Tuning a minibinder against ribonuclease VapC

The target was ribonuclease VapC from Actinomycetes.

Target sequence: MIALDASVLIAVLRSADPHHDAALGVFERDDEFVAHTLTLAEVLTGAVRTGQDQELVDLFTRLGIQELGRLENEALRLARLRAETPLKLPDCCVLLAAESQLAALATFDARLAATAAGRGVSVIGG

Starting minibinder: QREALRAAWLALDAFYARELERYRRRGASPAEIRRLRAVFRRRYIMFYLRYAEIVAEERRRRR

Predicted starting complex, target first:
């Protein structure tokens, strides 16, 4: 299982992104995908503004991306991550998704990658 | 453009279902099934990107 950061989803959706080919590689792996609700909301915001939101949701379904719903004690778990790491809350949501699902974490963000690796999470990037 | 994307994806859904059935009947390995899935994931992404480009072009013309 692979928990997805917004940087990977954004990169796969922009052909000119410098990480576009690496992001395609993430979705070609033999694995299932999960993303935190807030991560998906962040990525969907642009598509809502252009009227393409339903089509992007439909793409996520076809890619096998599952939305990670509310976890037990989620607020406290996010607060602990925020207090114990240099990450802002959006990145804490991604790290929580990876840790709670015992998943690898896919990201192109160096701070998130380093923080996740320091906590024993396998990182896919690059 | 939206209708064209949806039609292309429905055709791709049907094609993927037939290919999976064919692979399973011939005893394809898990690795072969994985590679088939990767091909179709790439195809779904490419159709969406083309659709997104067309919508962006239409928005520029309206400005």

All structures and changes in binding described here are computed predictions, not measurements.

The first candidate was A38K + R42N, and its predicted effect was negative. In the binder's second helix, Lys38 rested against the target's Glu28 much as alanine had. Asn42, however, only grazed the target's Leu24 and Glu28, where Arg42 had made a salt bridge to Glu28. Losing that charge pair was the likelier cost.

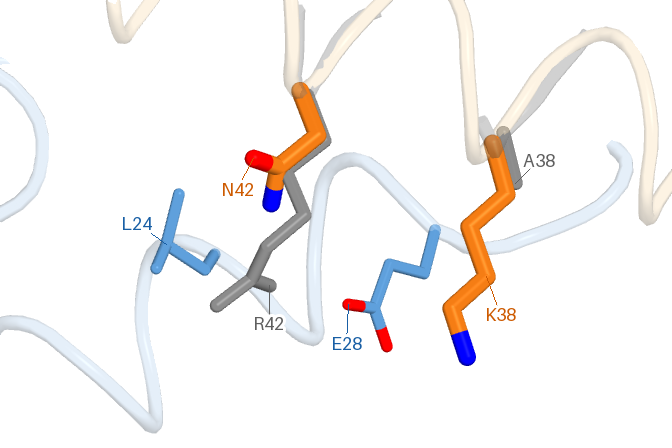
R42N and A38K beside the target's Leu24 and Glu28, with old side chains in gray, new ones in orange and target residues in blue. Here and below, any dashes link polar atoms that lie close in one sampled model; the text follows the consensus of the predictions, so the two can differ.

D13W + R41P had a strongly negative predicted effect, and the binder could not be placed reliably. Asp13, in its first helix, had paired with the target's Arg62. Arg41, in the second, had hydrogen-bonded to the backbone of the target's Phe27, Arg29, Asp31 and Leu63. Neither replacement can reproduce those interactions, and proline may also have disrupted the helix.

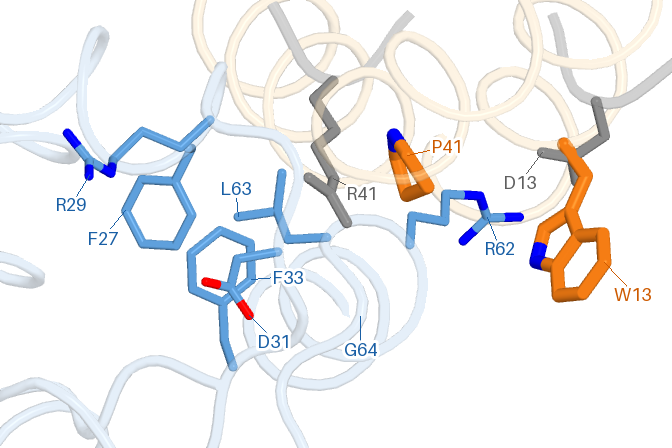
R41P and D13W laid onto the earlier design's pose, near the target's Phe27, Arg29, Asp31, Arg62 and Leu63.

For L5Y + Y48F, the predicted effect was positive. Tyr5 lay against the target's Glu55, as leucine had, and Phe48 kept tyrosine's contacts with the target's Leu13, Glu55, Leu56 and Leu59. Shedding a hydroxyl may suit such a leucine-rich patch, but the contacts did not explain the gain or show which substitution produced it. Both were carried forward in what became the best design so far.

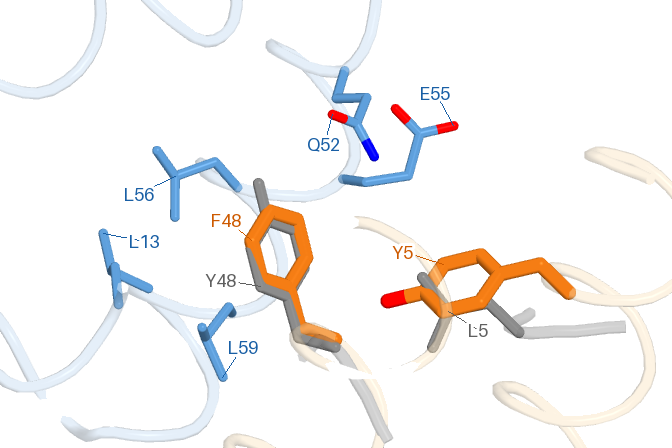
Y48F and L5Y with the target's Leu13, Gln52, Glu55, Leu56 and Leu59.

R2L + I45S came out negative in the prediction. The binder's Arg2 had made a salt bridge to the target's Glu55 and a hydrogen bond to the Gly51 backbone; leucine simply leaned on Glu55. Ile45 had nestled among the target's Val12, Leu24, Phe27 and Leu63, a greasy patch that small, polar serine hardly reached. A new hydrogen bond from the binder's Glu53 to the target's Ser15 apparently did not compensate.

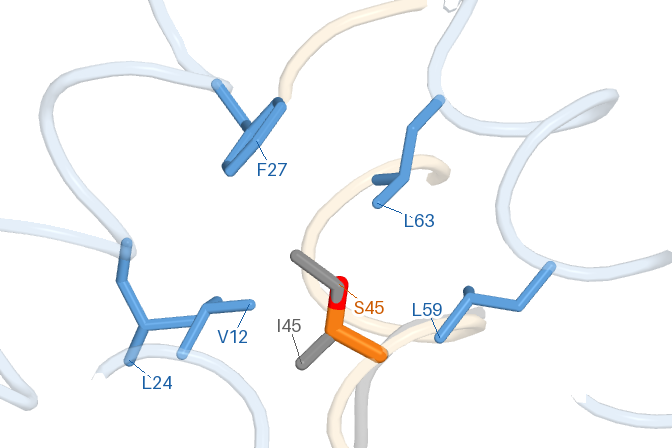
I45S among the target's Val12, Leu24, Phe27, Leu59 and Leu63.

With R37Q + I45P, the predicted effect was sharply negative, and no dependable binding arrangement emerged. The binder's Arg37 had formed salt bridges with the target's Asp30 and Glu32, which neutral glutamine cannot do. Proline took away Ile45's hydrophobic bulk and, lacking a backbone NH, probably strained the second helix too.

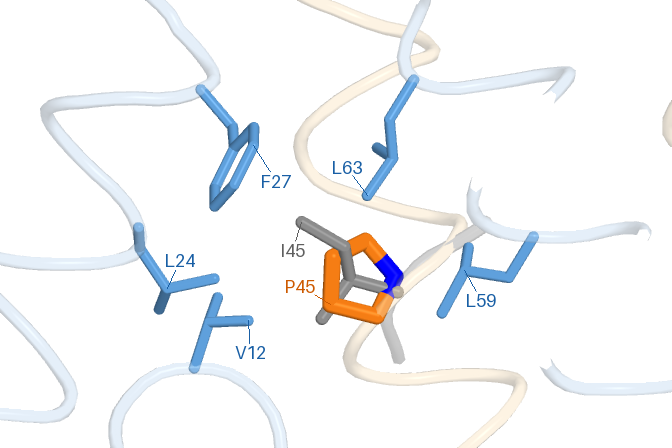
I45P laid onto the earlier design's pose, beside the target's Val12, Leu24, Phe27, Leu59 and Leu63.

Y5R + D13F changed the first helix, with a large negative predicted effect. Arg5 found no lasting partner where tyrosine had touched the target's Glu55. Phe13 lay against the target's Asp58 and Arg62 but gave up aspartate's salt bridge to the latter. The binder's Arg6 gained a salt bridge to Asp58, while its Arg2 lost the one to Glu55. A ring seemed a poor trade for an acid on this charged surface, though either substitution could have contributed.

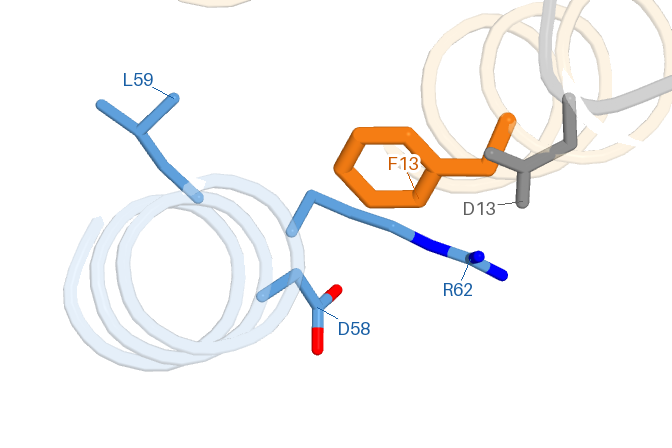
D13F next to the target's Asp58, Leu59 and Arg62.

The prediction for R37N + R41W was also strongly negative. Asn37 lost arginine's salt bridges to the target's Asp30 and Glu32. Trp41 touched the target's Phe27 and Leu63 and hydrogen-bonded to the Arg62 backbone, but Arg41's bonds to the Arg29, Asp31 and Leu63 backbone were gone, along with its salt bridge to Glu32. This acidic stretch of the target probably needed the positive charge and hydrogen bond donors that arginine supplies.

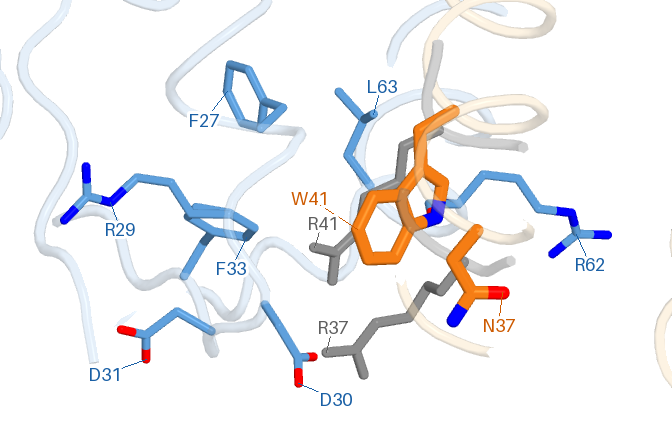
R41W and R37N with the target's Phe27, Arg29, Asp30, Asp31, Arg62 and Leu63.

Y44F + A52P had a negative predicted effect. Phe44 still rested on the target's Arg62, as tyrosine had. Ala52 had only brushed the target's Gln52, and proline made no steady contact; elsewhere, the binder's Arg37 lost its salt bridge to Asp30. Proline distorting the second helix was a plausible cause, although the missing hydroxyl could not be ruled out.

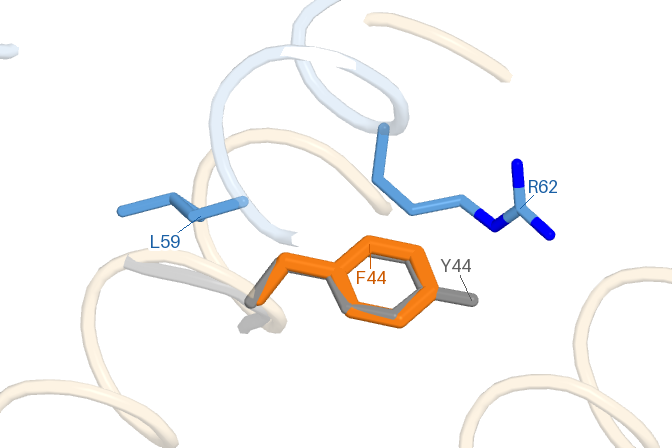
Y44F beside the target's Leu59 and Arg62.

R2V + F48K was predicted to have a heavily negative effect. Val2 made no lasting contact, forfeiting arginine's links to the target's Gly51 and Glu55. Lys48 still lay along the target's Glu55, Leu56 and Leu59 but no longer touched Leu13, and it formed no salt bridge with Glu55. Placing an unpaired charge among leucines was probably costly.

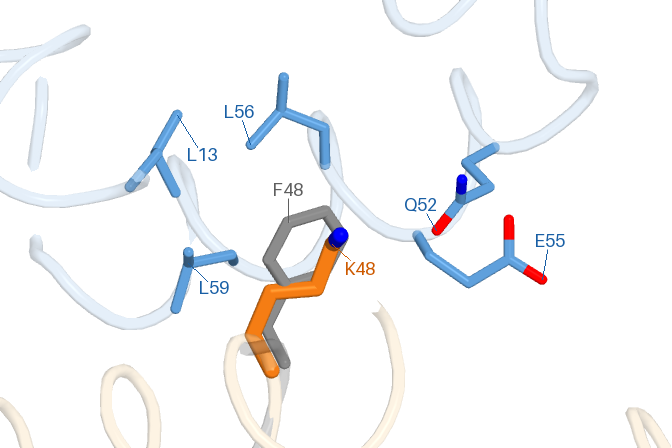
F48K with the target's Leu13, Gln52, Glu55, Leu56 and Leu59.

A large negative predicted effect followed from F48Q + L49R as well. Of phenylalanine's partners on the target, Gln48 kept only Leu59. Arg49 retained leucine's contact with the target's Leu13, and added a contact with Ser15 and a hydrogen bond to His20. Those additions apparently could not offset putting polar side chains over a hydrophobic surface.

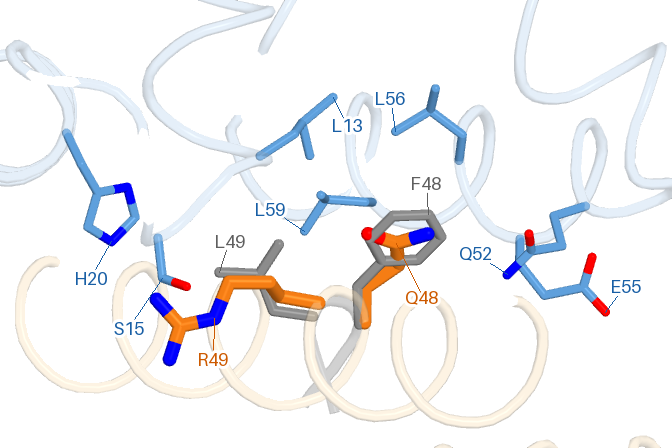
F48Q and L49R near the target's Leu13, Ser15, His20, Leu56 and Leu59.

D13E + F48L left predicted binding essentially unchanged. Glu13 preserved the salt bridge to the target's Arg62 and also lay against that side chain. Leu48 lost touch with the target's Leu13 but kept Glu55, Leu56 and Leu59. Retaining an acid at one site and a hydrophobe at the other seemed sufficient, though small opposing effects could have cancelled. Neither substitution was carried forward.

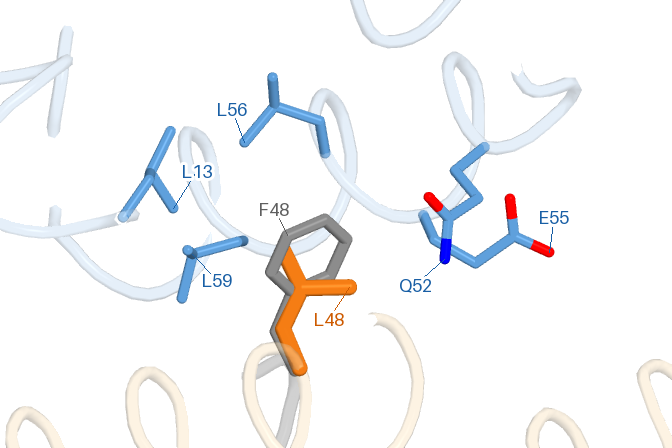
F48L with the target's Leu13, Gln52, Glu55, Leu56 and Leu59.

For Y44E + F48I, the predicted effect was strongly negative, and the binder's position became uncertain. Glutamate removed the ring that had rested on the target's Arg62, and isoleucine replaced the one covering Leu13, Leu56 and Leu59. Isoleucine branches closer to the backbone than leucine and may have fitted less well, but without a trustworthy structure the cause stayed open.

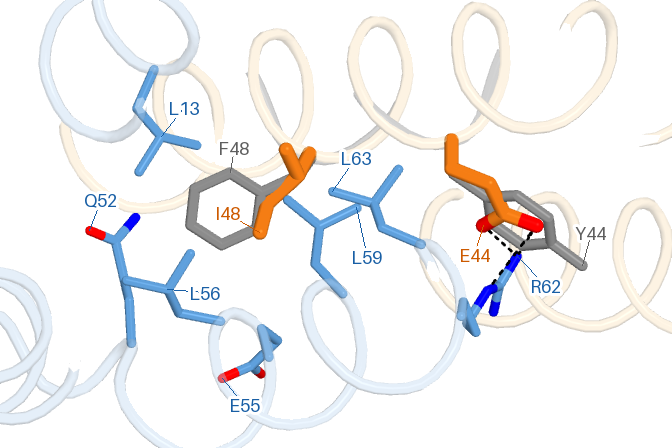
F48I and Y44E near the target's Leu13, Leu56, Leu59, Arg62 and Leu63.

R6E + R37L gave a negative predicted effect. The binder's Arg6 had no steady partner in the best design so far, but glutamate there brought a like charge close to the target's Glu55. Leu37 lost the salt bridges to the target's Asp30 and Glu32 and gained nothing. Both substitutions likely worsened the match to an acidic surface.

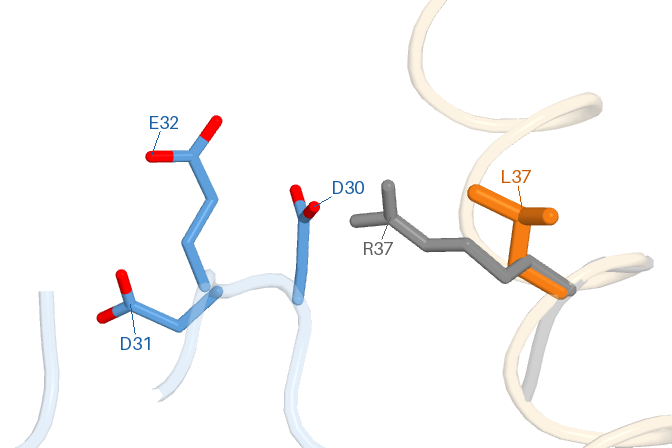
R37L beside the target's Asp30, Asp31 and Glu32.

R41E + R42E reversed neighbouring charges in the second helix, and the predicted effect was severely negative. No reliable complex was obtained. Arg41 had paired with the target's Glu32 and donated hydrogen bonds to its backbone, while Arg42 had paired with Glu28. Glutamates cannot donate those bonds and would be expected to repel both acids.

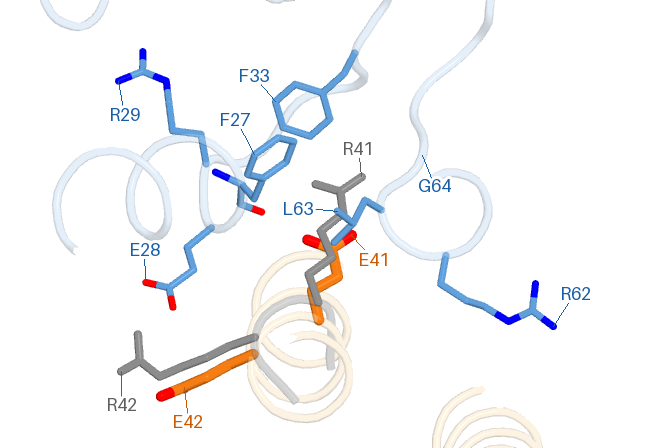
R41E and R42E laid onto the earlier design's pose, near the target's Phe27, Glu28, Arg29, Phe33 and Leu63.

With R41F + F48M, the prediction was strongly negative, and the binder shifted on the target. Phe41 sat among the target's Val12, Leu24, Phe27, Leu59 and Leu63 with none of arginine's polar bonds, and the binder's Ile45 lost contact with Leu24. Met48 touched the target's Gln52 and Leu56 but left Leu13, Glu55 and Leu59. Arg41 may therefore have helped fix the binder's position in a way that hydrophobic contact could not.

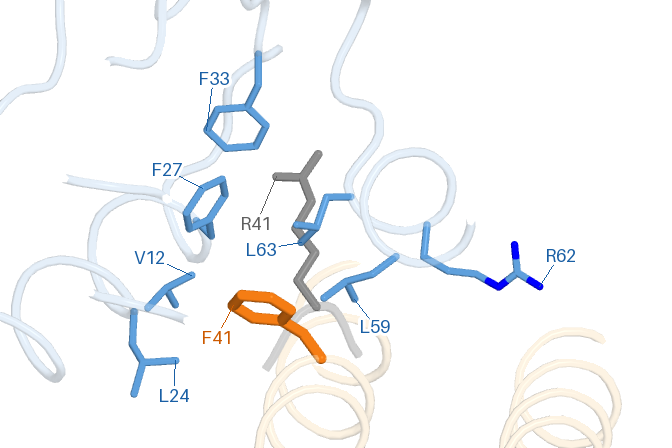
R41F among the target's Val12, Leu24, Phe27, Leu59 and Leu63.

Y5E + R41Q likewise had a large negative predicted effect. Glu5 did not keep tyrosine's contact with the target's Glu55, perhaps because the acids repelled each other. Gln41 held on to the target's Leu63, including the backbone hydrogen bond, but lost Arg29, Asp31, Glu32 and Phe33. A shorter, neutral donor seemed able to do only part of arginine's job.

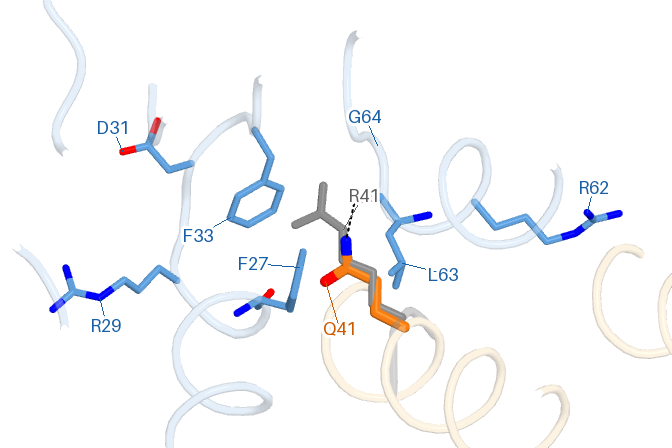
R41Q with the target's Phe27, Arg29, Asp31, Phe33 and Leu63.

The predicted effect of R2H + Y44D was deeply negative. His2 hydrogen-bonded to the target's Glu55 but lacked arginine's salt bridge and its bond to Gly51. Asp44 stayed against the target's Arg62 and even gained a salt bridge to it. Meanwhile, the binder's Arg37 lost its pairing with Asp30, and Arg41 its hydrogen bond to Leu63. The new charge pair apparently did not repay the missing ring and these other losses.

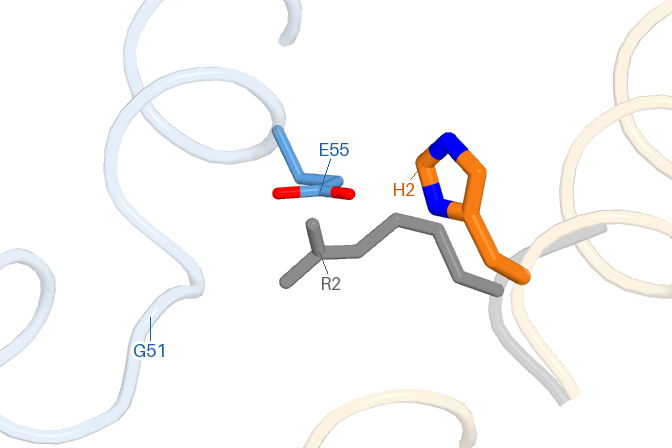
R2H beside the target's Gly51 and Glu55.

W9V + R34Q had a positive predicted effect. In the first helix, Val9 kept tryptophan's contact with the target's Arg62 but not those with Asp58 and Leu59. In the second, Gln34 traded arginine's salt bridge to the target's Asp30 for hydrogen bonds to the Glu28 and Arg29 backbone, while still touching Asp30. The binder's Tyr51 also gained a backbone hydrogen bond to the target's Gln52. The new bonds may explain the gain, but neither substitution was tested alone. Both were kept in the new best design so far.

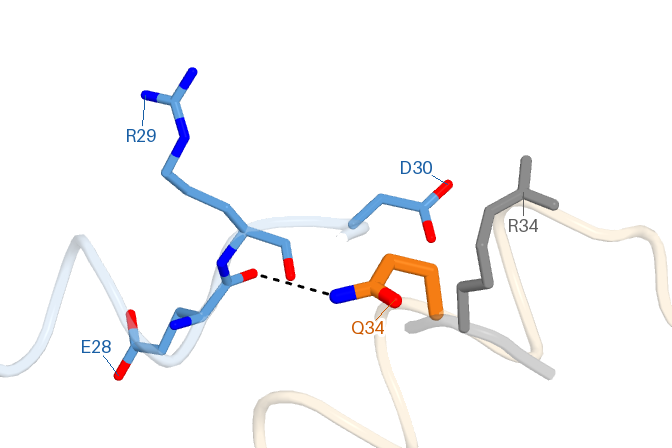
R34Q with the target's Glu28, Arg29 and Asp30.

For A38R + R41W, the predicted effect was strongly negative. Arg38 added a backbone hydrogen bond to alanine's contact with the target's Glu28. Trp41 lay against the target's Phe27, Phe33 and Leu63 and bonded to the Arg62 backbone, but again lacked arginine's polar network. The binder's Gln34 also lost its backbone bonds, and Arg37 its salt bridge to Asp30. An arginine one turn away did not appear to stand in for Arg41.

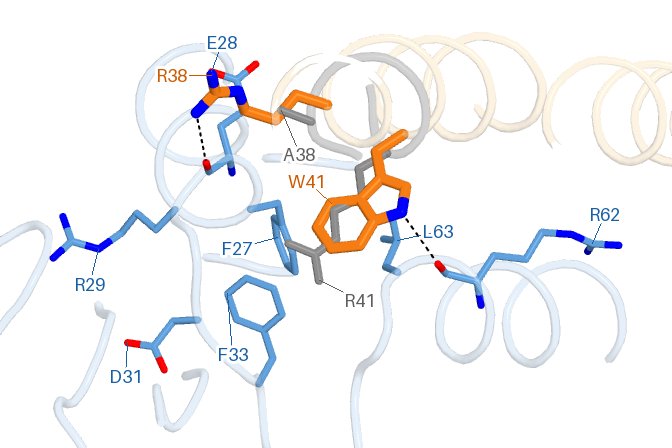
R41W and A38R near the target's Phe27, Glu28, Arg29, Asp31, Phe33 and Leu63.

The best design overall carried L5Y + W9V + R34Q + Y48F. Its predicted binding was far better than that of the starting design, and its interface was modelled with confidence.

Final sequence: QREAYRAAVLALDAFYARELERYRRRGASPAEIQRLRAVFRRRYIMFFLRYAEIVAEERRRRR

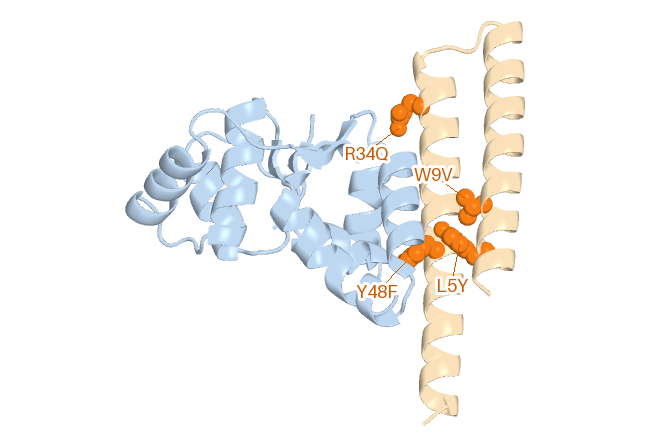
The whole final complex, with the target in pale blue, the binder in pale orange and side chains that differ from the start as orange spheres.

Because substitutions always came in pairs, the lessons for single positions are inferences. The predictions favored arginine at binder position 41 most consistently: it bonded to the target's backbone at Phe27, Arg29, Asp31 and Leu63 and paired with Glu32, and every candidate replacing it fared far worse. Around it, they favored Arg37 facing the target's Asp30 and Glu32, Arg42 facing Glu28, and Gln34 reaching the Glu28 and Arg29 backbone.

On the target's hydrophobic surface, the predictions favored the binder's Ile45 against Val12, Leu24, Phe27 and Leu63, its Leu49 against Leu13, and its Phe48 across Leu13, Leu56 and Leu59. Leucine appeared tolerable at position 48, whereas candidates with isoleucine or methionine there did poorly. The target's Arg62 was best met by an acid at binder position 13 and a ring at 44, with valine enough at 9. Its Glu55 was best met by the binder's Arg2 and Tyr5.

The predictions argued against prolines in the second helix, polar side chains at binder positions 45 and 48, acids facing the target's Glu28, Glu32 or Glu55, and trading Arg41's hydrogen bonds for aromatic bulk.